A binder at this site must cover a largely helical surface on which aliphatic and aromatic side chains lie among charged ones, burying the nonpolar groups without stranding the charges. The target is a RiboL-PSP-HEPN domain-containing protein from Burkholderiales, possibly a single domain of it, and the binder is a 64-residue minibinder. All structures and effects on binding described here are computed predictions, not laboratory measurements.

Target sequence: MSVQSLEGLQAALERDLSWRKKELSGLRISAMRSATERNYLFRAGLVLICAHWEGFLKKAVEKYVAHVFAQGLRLHDLAPVFVAQALFSDVRRASEAEFPGSETHVRLAKRIQQGLDVVCSRSEWVAKTEGNPGSTLVARLLGSVGIDAEIGLDAAGWSTTRVFIDEQVVADRHKVAHGDGFPVSKEQFLERSGRMLDLLDRLSSEIIRAAETKAYRLS

Starting binder: SFIDLFDEIFPGLADDDPELFDRMRADALDFYDENRDDFDEDDDDFNPRLMGEFLMFYFDEYFR

Computed backbone of the complex, before any changes:
């Protein structure tokens, strides 16, 4: 399935999100039937909430990058953040040069001489969250593709969402994983899974808005 | 790995109810073996996806 078209990108995001929603909703139904003292399952649910956030965050940005570079645009037509991605390897190799005029340094110079009329169909961008999809990393990932960290929320909405991500999703997931008996109530799991479903939808909508408005283009 | 994720999720259960832990762990491994080919093993989400499916199907059996 191609992500070149806006429709194709939307379908790809919807496909990935659909199974995550099915899992979270199914666990929510099971939690509603459970006795409140069965804390192990609510803790497992919290771990999976964080996994879905991390997984979708990475996949959504990856698919947006793929969509951008499938447009067949010249570097001249791309916003600077995407030009940076297209040139990343040349700059990195040149930074390892031992002296001016080395082979990798000359290769970068030749790339500069070719100019910005070159069509770029590929990026070496790779999402790296390493189990820590906190709000600072979210801002870095979205910024690397020219999307505002607030994902279309006003200041108050983003402030509460940032706290949710950093404390209720990421920090608490780490406490569960350490095995120290960190309690997660049924009510906490149900509230946090519901908020996560909303957050995933928000992120998907912001990716689609960026693609629809062609935010990846210069000007 | 899948079984490492299981052990990470249920770290105290082995001490609190070892018979349930052993049964769940064996069932999780069987579920993994039966269902791994339905998913892309190269996907970073592979183990969380299988764990979520396992819990969704078997949650009430263990904790009714």
């Amino acid at each position: 399935m191609s992500v070149q078209s806006l429709e194709g990108l939307q379908a790809a995001l919807e496909r990935d999100l659909s199974w995550r929603k099915k899992e979270l909703s199914g666990l929510r139904i099971s939690a509603m039937r459970s006795a409140t003292e069965r804390n192990y399952l609510f803790r497992a649910g919290l771990v999976l909430i964080c996994a879905h956030w991390e997984g979708f965050l990475k996949k959504a940005v990856e698919k947006y990058v793929a969509h951008v570079f499938a447009q067949g645009l010249r570097l001249h037509d791309l916003a600077p953040v995407f030009v940076a991605q297209a040139l990343f390897s040349d700059v990195r190799r040149a930074s390892e040069a031992e002296f001016p005029g080395s082979e990798t340094h000359v290769r970068l110079a030749k790339r500069i001489q070719q100019g910005l009329d070159v069509v770029c169909s590929r990026s070496e961008w790779v999402a790296k969250t390493e189990g820590n999809p906190g709000s600072t990393l979210v801002a870095r990932l979205l910024g690397s593709v020219g999307i505002d960290a607030e994902i279309g929320l006003d200041a108050a909405g983003w402030s509460t969402t940032r706290v949710f991500i950093d404390e209720q999703v990421v920090a608490d997931r780490h406490k569960v994983a350490h095995g120290d008996g960190f309690p997660v109530s049924k009510e906490q799991f149900l509230e946090r899974s519901g908020r996560m479903l909303d957050l995933l939808d928000r992120l998907s909508s912001e990716i689609i808005r960026a693609a629809e408005t062609k935010a990846y283009r210069l000007s | 790995s899948f079984i490492d994720l299981f052990d990470e999720i249920f770290p105290g259960l082995a001490d609190d109810d070892p018979e349930l832990f052993d049964r769940m762990r064996a069932d999780a491994l069987d579920f993994y073996d039966e269902n791994r080919d339905d998913f892309d093993e190269d996907d970073d989400d592979f183990n969380p996806r299988l764990m979520g499916e396992f819990l969704m199907f078997y949650f009430d059996e263990y904790f009714r």

The binder initially makes contact through helix 1, helix 3 and an acidic loop. Each trial edits the best design so far, called the reference, and is compared with it. Edited positions always belong to the binder.

In trial 1, the binder is changed by G12F, L13V and Y62K. What follows for predicted binding is impairment. In the reference, L13 rests against target Y40, while G12 and Y62 only graze target Y40 and R38, respectively. The variant cannot be placed reliably, so no edit can be singled out. The starting design remains the reference.

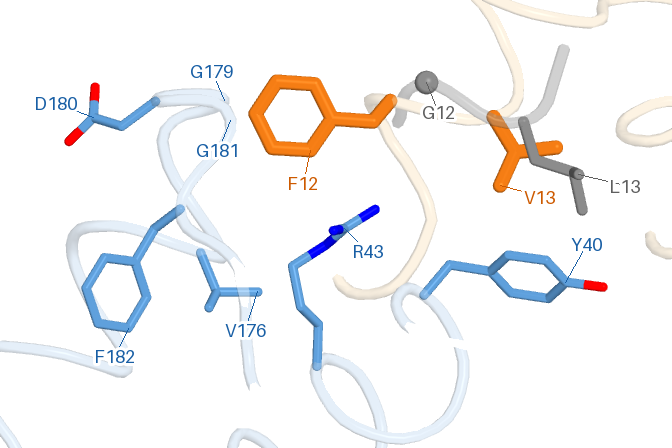
G12F and L13V near target Y40, R43 and G179, with old side chains gray, new ones orange and target residues blue. The close-ups each come from a single predicted structure, whose polar contacts are dashed; a bond that most other predictions lack is treated as absent in the text.

Provided D16E and P48T are present (trial 2), the binder's hold on the target is predicted to tighten greatly. Binder D16 hydrogen-bonds to target Y40, whereas the longer E16 forms a salt bridge with target R43. Position 48 moves its packing from target A51 to W19. Binder L20 and M24 now meet target Y40, and binder L55 meets target L48. This added burial may outweigh the loss of salt bridges from binder D44 and D60. Both edits are carried forward, their shares unresolved.

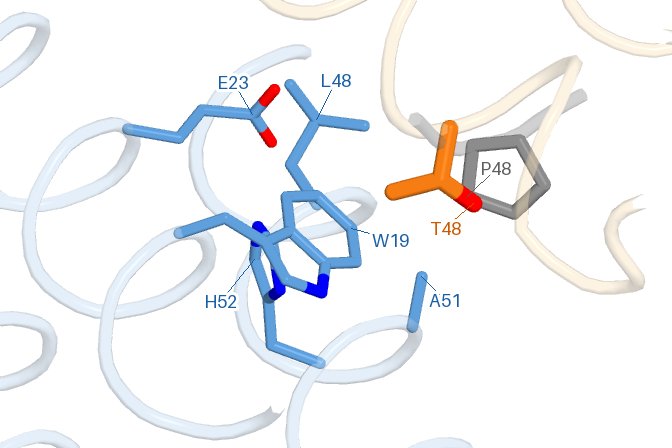
P48T with target W19, A51 and H52.

In trial 3, D45E is a large predicted loss for binding, and is dropped. Binder D45, in the loop, lies against target W19 and pairs with target R20 and K59, despite the like charge of target D16 nearby. Glutamate yields no dependable pose. Since the charge is unchanged, the extra methylene presumably suits this spot less well.

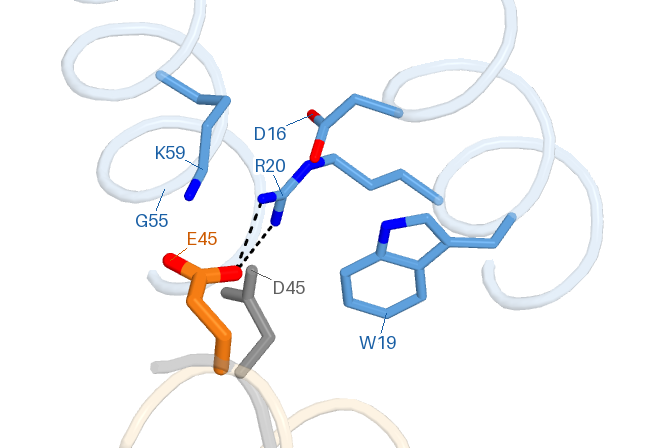
D45E with target D16, W19, R20 and K59.

In trial 4, the binder is changed by I9V and E16Q. Severe impairment of binding is predicted, and neither edit is kept. Valine shortens a side chain seated on target A44 and V47, and glutamine removes the charge that pairs with target R43. Either could matter, but the modelled complex is too uncertain to show new contacts.

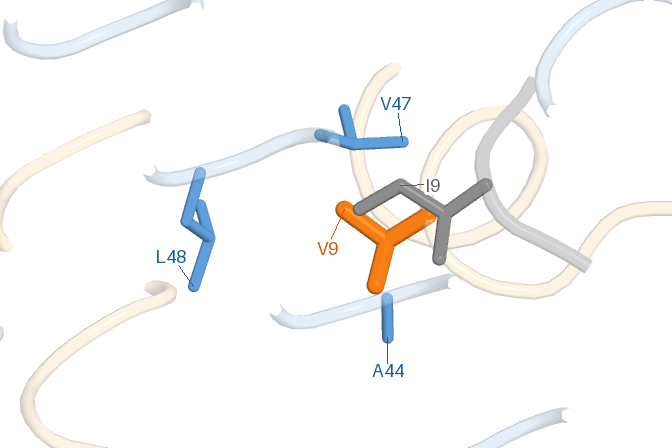
I9V with target A44, V47 and L48.

With Y62L present (trial 5), the binder's hold is expected to tighten. Tyrosine in this helix 3 position only brushes target R38, and leucine brushes R38 and Y40, while binder M24 loses its packing on target Y40. These small shifts do not explain the gain. Y62L joins the reference.

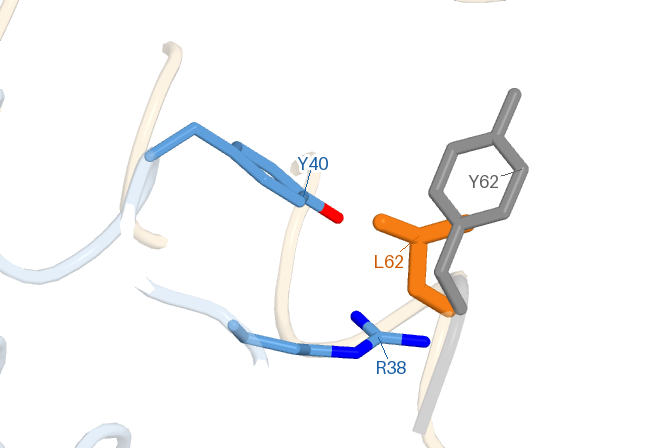
Y62L with target R38 and Y40.

In trial 6, T48P with F59Y is a large computed loss for binding, and both are dropped. The pose shifts, taking position 48 from target W19 to R173 and A177. Position 59 leaves target L41 for E23 and L27, hydrogen-bonding to the L27 backbone. Binder E8 loses its salt bridge to target R173, and binder P11 leaves target A177 and G179. The new contacts apparently do not repay this disturbance of helix 1.

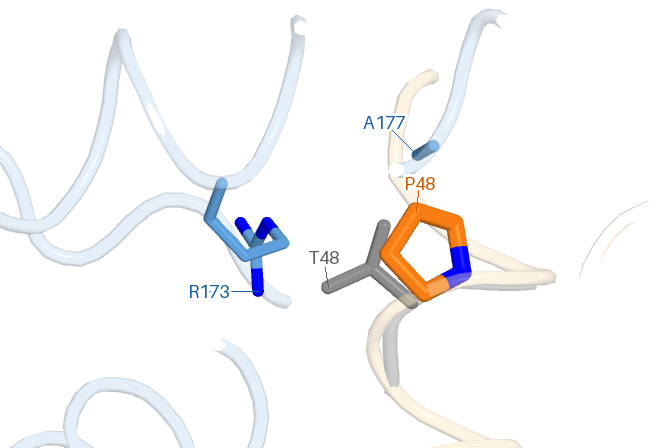
T48P with target R173 and A177, the old binder laid onto the new pose.

In trial 7, the binder is changed by M24V, D60E and F63D. What follows in the model is weaker binding, so the reference stands. Positions 24 and 60 lose already faint contacts. Binder F63 lies against target S34 and R38, but aspartate merely skims S34. Helix 3 gains packing elsewhere, while binder E8, I9 and P11 each lose a contact. Removing the ring without a substitute interaction may contribute.

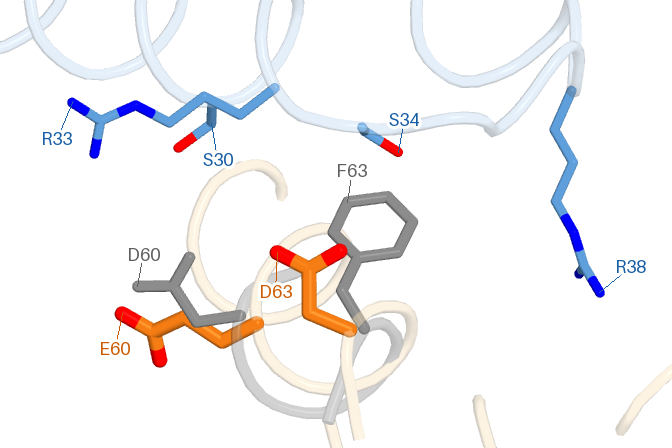
F63D and D60E with target S30, R33, S34 and R38.

Provided I9L, F59H and D60E are present (trial 8), the predicted hold loosens greatly. In a shifted pose, binder L9 keeps target A44 and V47 and adds L48, while binder E60 has no stable partner. The smaller, more polar histidine gives up target L41 and scarcely reaches S30. Lost nonpolar packing at position 59 is a plausible cause, though it is not isolated. None of the edits is kept.

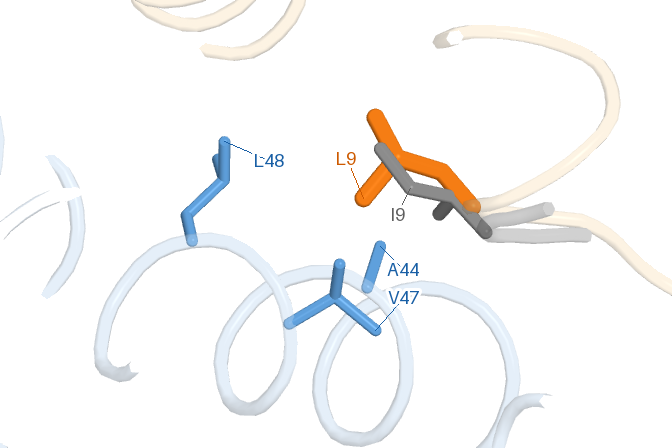
I9L with target A44, V47 and L48.

In trial 9, D45E, now on the reference containing Y62L, is a predicted loss for binding. This time glutamate preserves the contacts with target W19, R20 and K59, still near target D16. Binder D43 loses its salt bridge to target K59, although packing is gained elsewhere. The contacts give no clear cause, but aspartate is preferred in both backgrounds and stays.

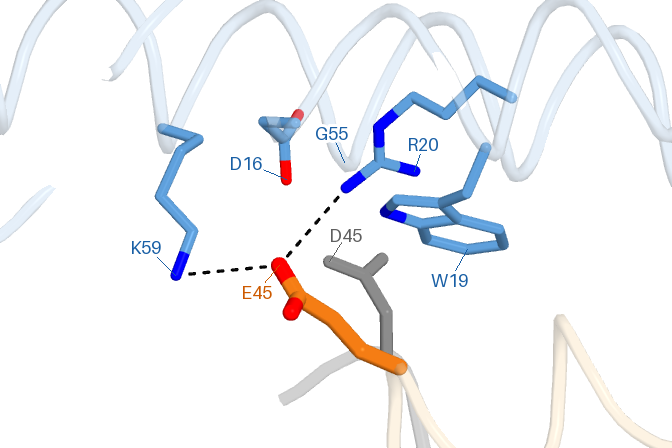
D45E with target D16, W19, R20 and K59.

In trial 10, the binder is changed by G12Q and L13Q. No net effect on binding is predicted, and the reference stands. Position 12 loses its light touch on target R43 and G179, and position 13 moves from target Y40 to G179. Binder F21 takes up packing on target Y40, perhaps compensating. The salt bridge from binder E16 to target R43 also disappears, which suggests that it is replaceable.

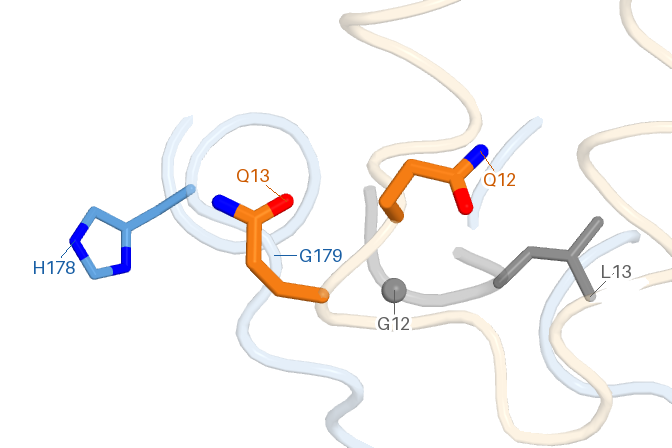
L13Q and G12Q with target H178 and G179, the old binder laid onto the new pose.

With R49N present (trial 11), the binder's hold is expected to loosen greatly, and no credible pose emerges. Binder R49, in helix 3, lies against target W19. Arginine can offer an indole ring both a long aliphatic stem and a cationic group, and asparagine has neither, which may explain the result. Arginine is retained.

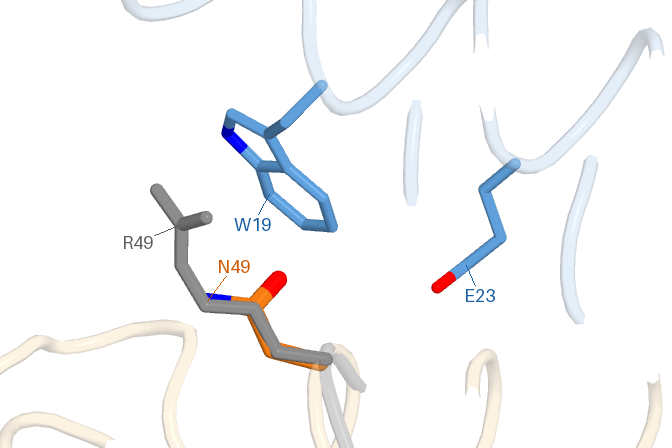
R49N with target W19 and E23, the variant laid onto the earlier design's pose.

In trial 12, L5F with L55F is computed to be about binding-neutral. Position 5 goes from grazing target V47 to packing against V47 and L48. Position 55 keeps target L48 and adds L27 and A44. This nonpolar patch seems to accommodate larger rings without rewarding them, and the reference is unchanged.

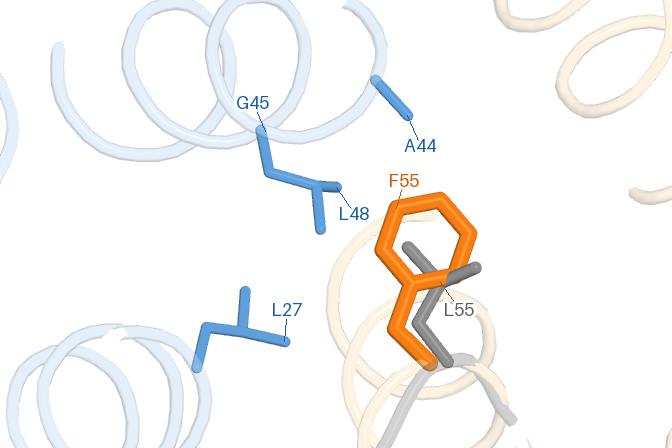
L55F with target L27, A44 and L48.

In trial 13, the binder is changed by L5Q and F59W. What follows for modelled binding is impairment, and the pair is not kept. The binder adopts a different pose, with position 5 moving from the edge of target V47 to A177. Position 59 leaves target L41 to pack against and hydrogen-bond with target E23. Trading a nonpolar partner for a charged one may be costly, but either edit could drive the move.

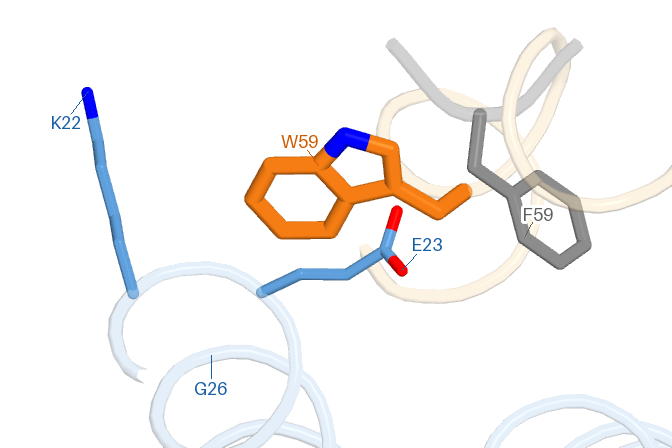
F59W with target K22, E23 and G26, the old binder laid onto the new pose.

Provided D43Q and R49E are present (trial 14), the predicted hold loosens greatly, leaving no trustworthy pose. Glutamine removes the charge that pairs with target K59. Glutamate replaces the arginine on target W19 and could be repelled by nearby target E23. The result agrees with R49N, although D43Q may contribute. Both edits are discarded.

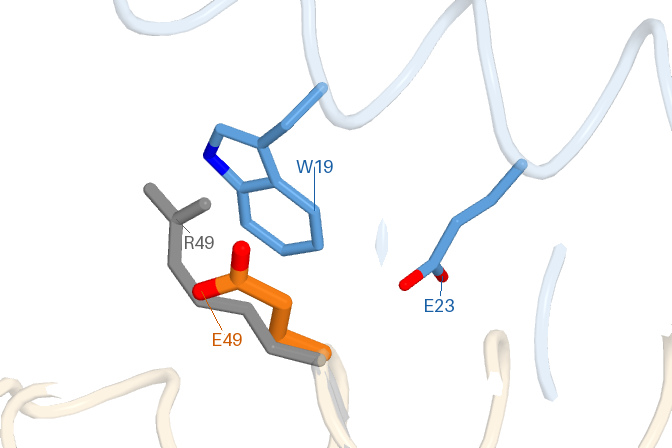
R49E with target W19 and E23.

In trial 15, E8T with L20V is a large predicted loss for binding. Binder E8 pairs with target R173 and rests on A177, whereas threonine only grazes A177. Valine likewise retains little of the leucine's contact with target Y40, and binder E53 comes near the like charge of target E23. Both replacements appear too short for their partners, and neither is kept.

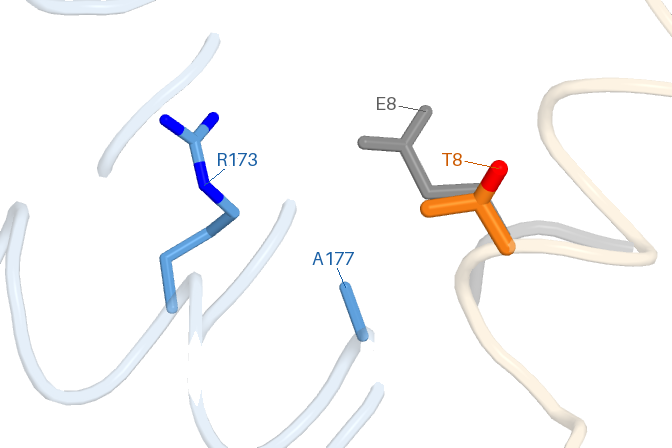
E8T with target R173 and A177.

In trial 16, the binder is changed by D45W and F63Y. Severe impairment of binding is computed, and the reference stands. Tyrosine keeps the packing on target S34 and R38. Tryptophan abandons target W19, R20 and K59 for E54 and G55, and binder D43 also loses target K59. The loop's lost salt bridges are the likelier cause.

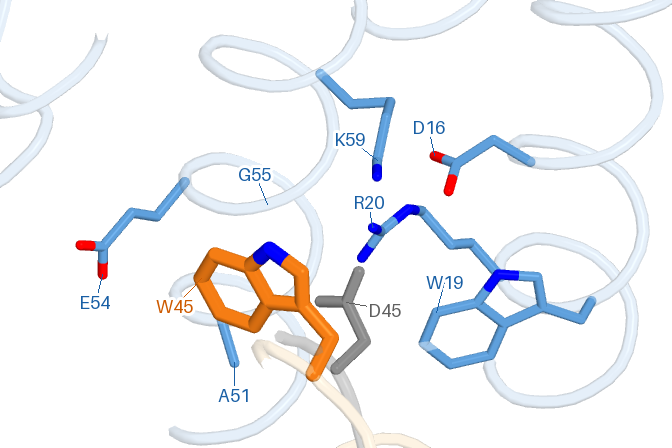
D45W with target W19, R20, E54, G55 and K59.

Provided F59W, D60E and F63N are present (trial 17), the hold is predicted to tighten greatly. Tryptophan keeps target L41, spreads over L27, S30, A31 and F42, and hydrogen-bonds to S34. Asparagine replaces the ring's packing with hydrogen bonds to target R38 and the S30 backbone, and rests against R33. Binder E60 has no stable contact, while binder Y58 gains target L41 and binder M24 regains target Y40. Since tryptophan sits elsewhere in trial 13, its fit probably depends on the accompanying residues, perhaps the smaller one at 63. All three edits are carried forward.

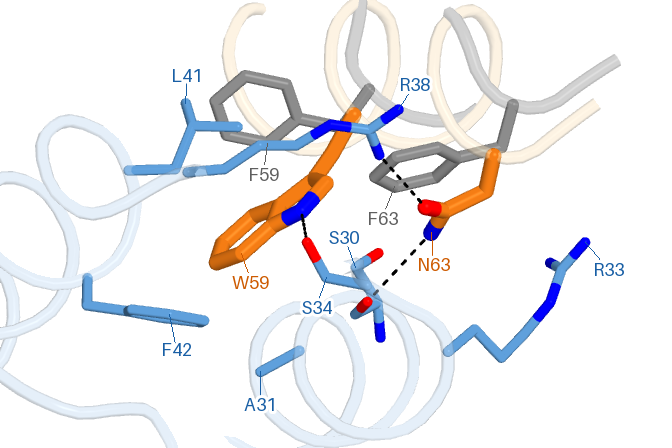
F59W and F63N with target S30, S34, R38, L41 and F42.

This design is the best overall. It carries D16E, P48T, F59W, D60E, Y62L and F63N, has a confidently modelled interface, and is predicted to bind far better than the start.

Final binder: SFIDLFDEIFPGLADEDPELFDRMRADALDFYDENRDDFDEDDDDFNTRLMGEFLMFYWEELNR

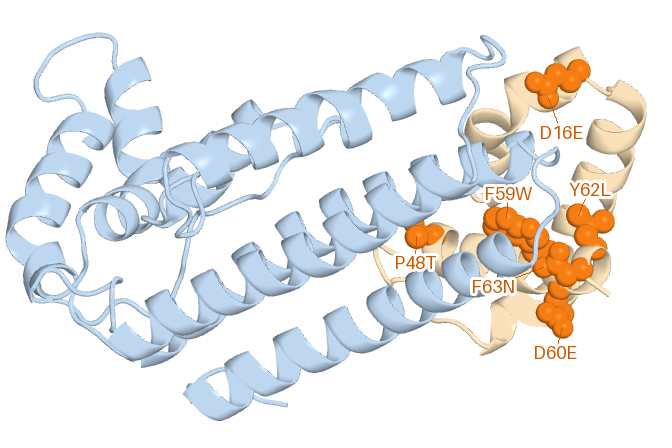
The whole final complex, with the target pale blue, the binder pale orange and side chains that differ from the start as orange spheres.

For this target, the predictions favor a nonpolar core with well-matched polar groups around it. Binder I9, F10, L20, M24 and L55 supply hydrophobic cover for target Y40, A44, V47 and L48. Position 59 does best with tryptophan across target L27, L41 and F42, in company with a small, neutral hydrogen-bonding side chain at 63. Leucine is preferred to tyrosine at 62.

The clearest preferences, each supported by single edits, lie around target W19: arginine at binder position 49, and a short aspartate at 45 that pairs with target R20. Glutamates at binder positions 8 and 16 reach target R173 and R43, although neither is tested alone.

The predictions argue against lengthening or enlarging residue 45, replacing arginine 49 with a shorter neutral or acidic residue, and shortening residues 8 and 20 together. Combinations that pull residue 59 off target L41 also fare poorly, and extra bulk at 5 and 55 brings no expected benefit.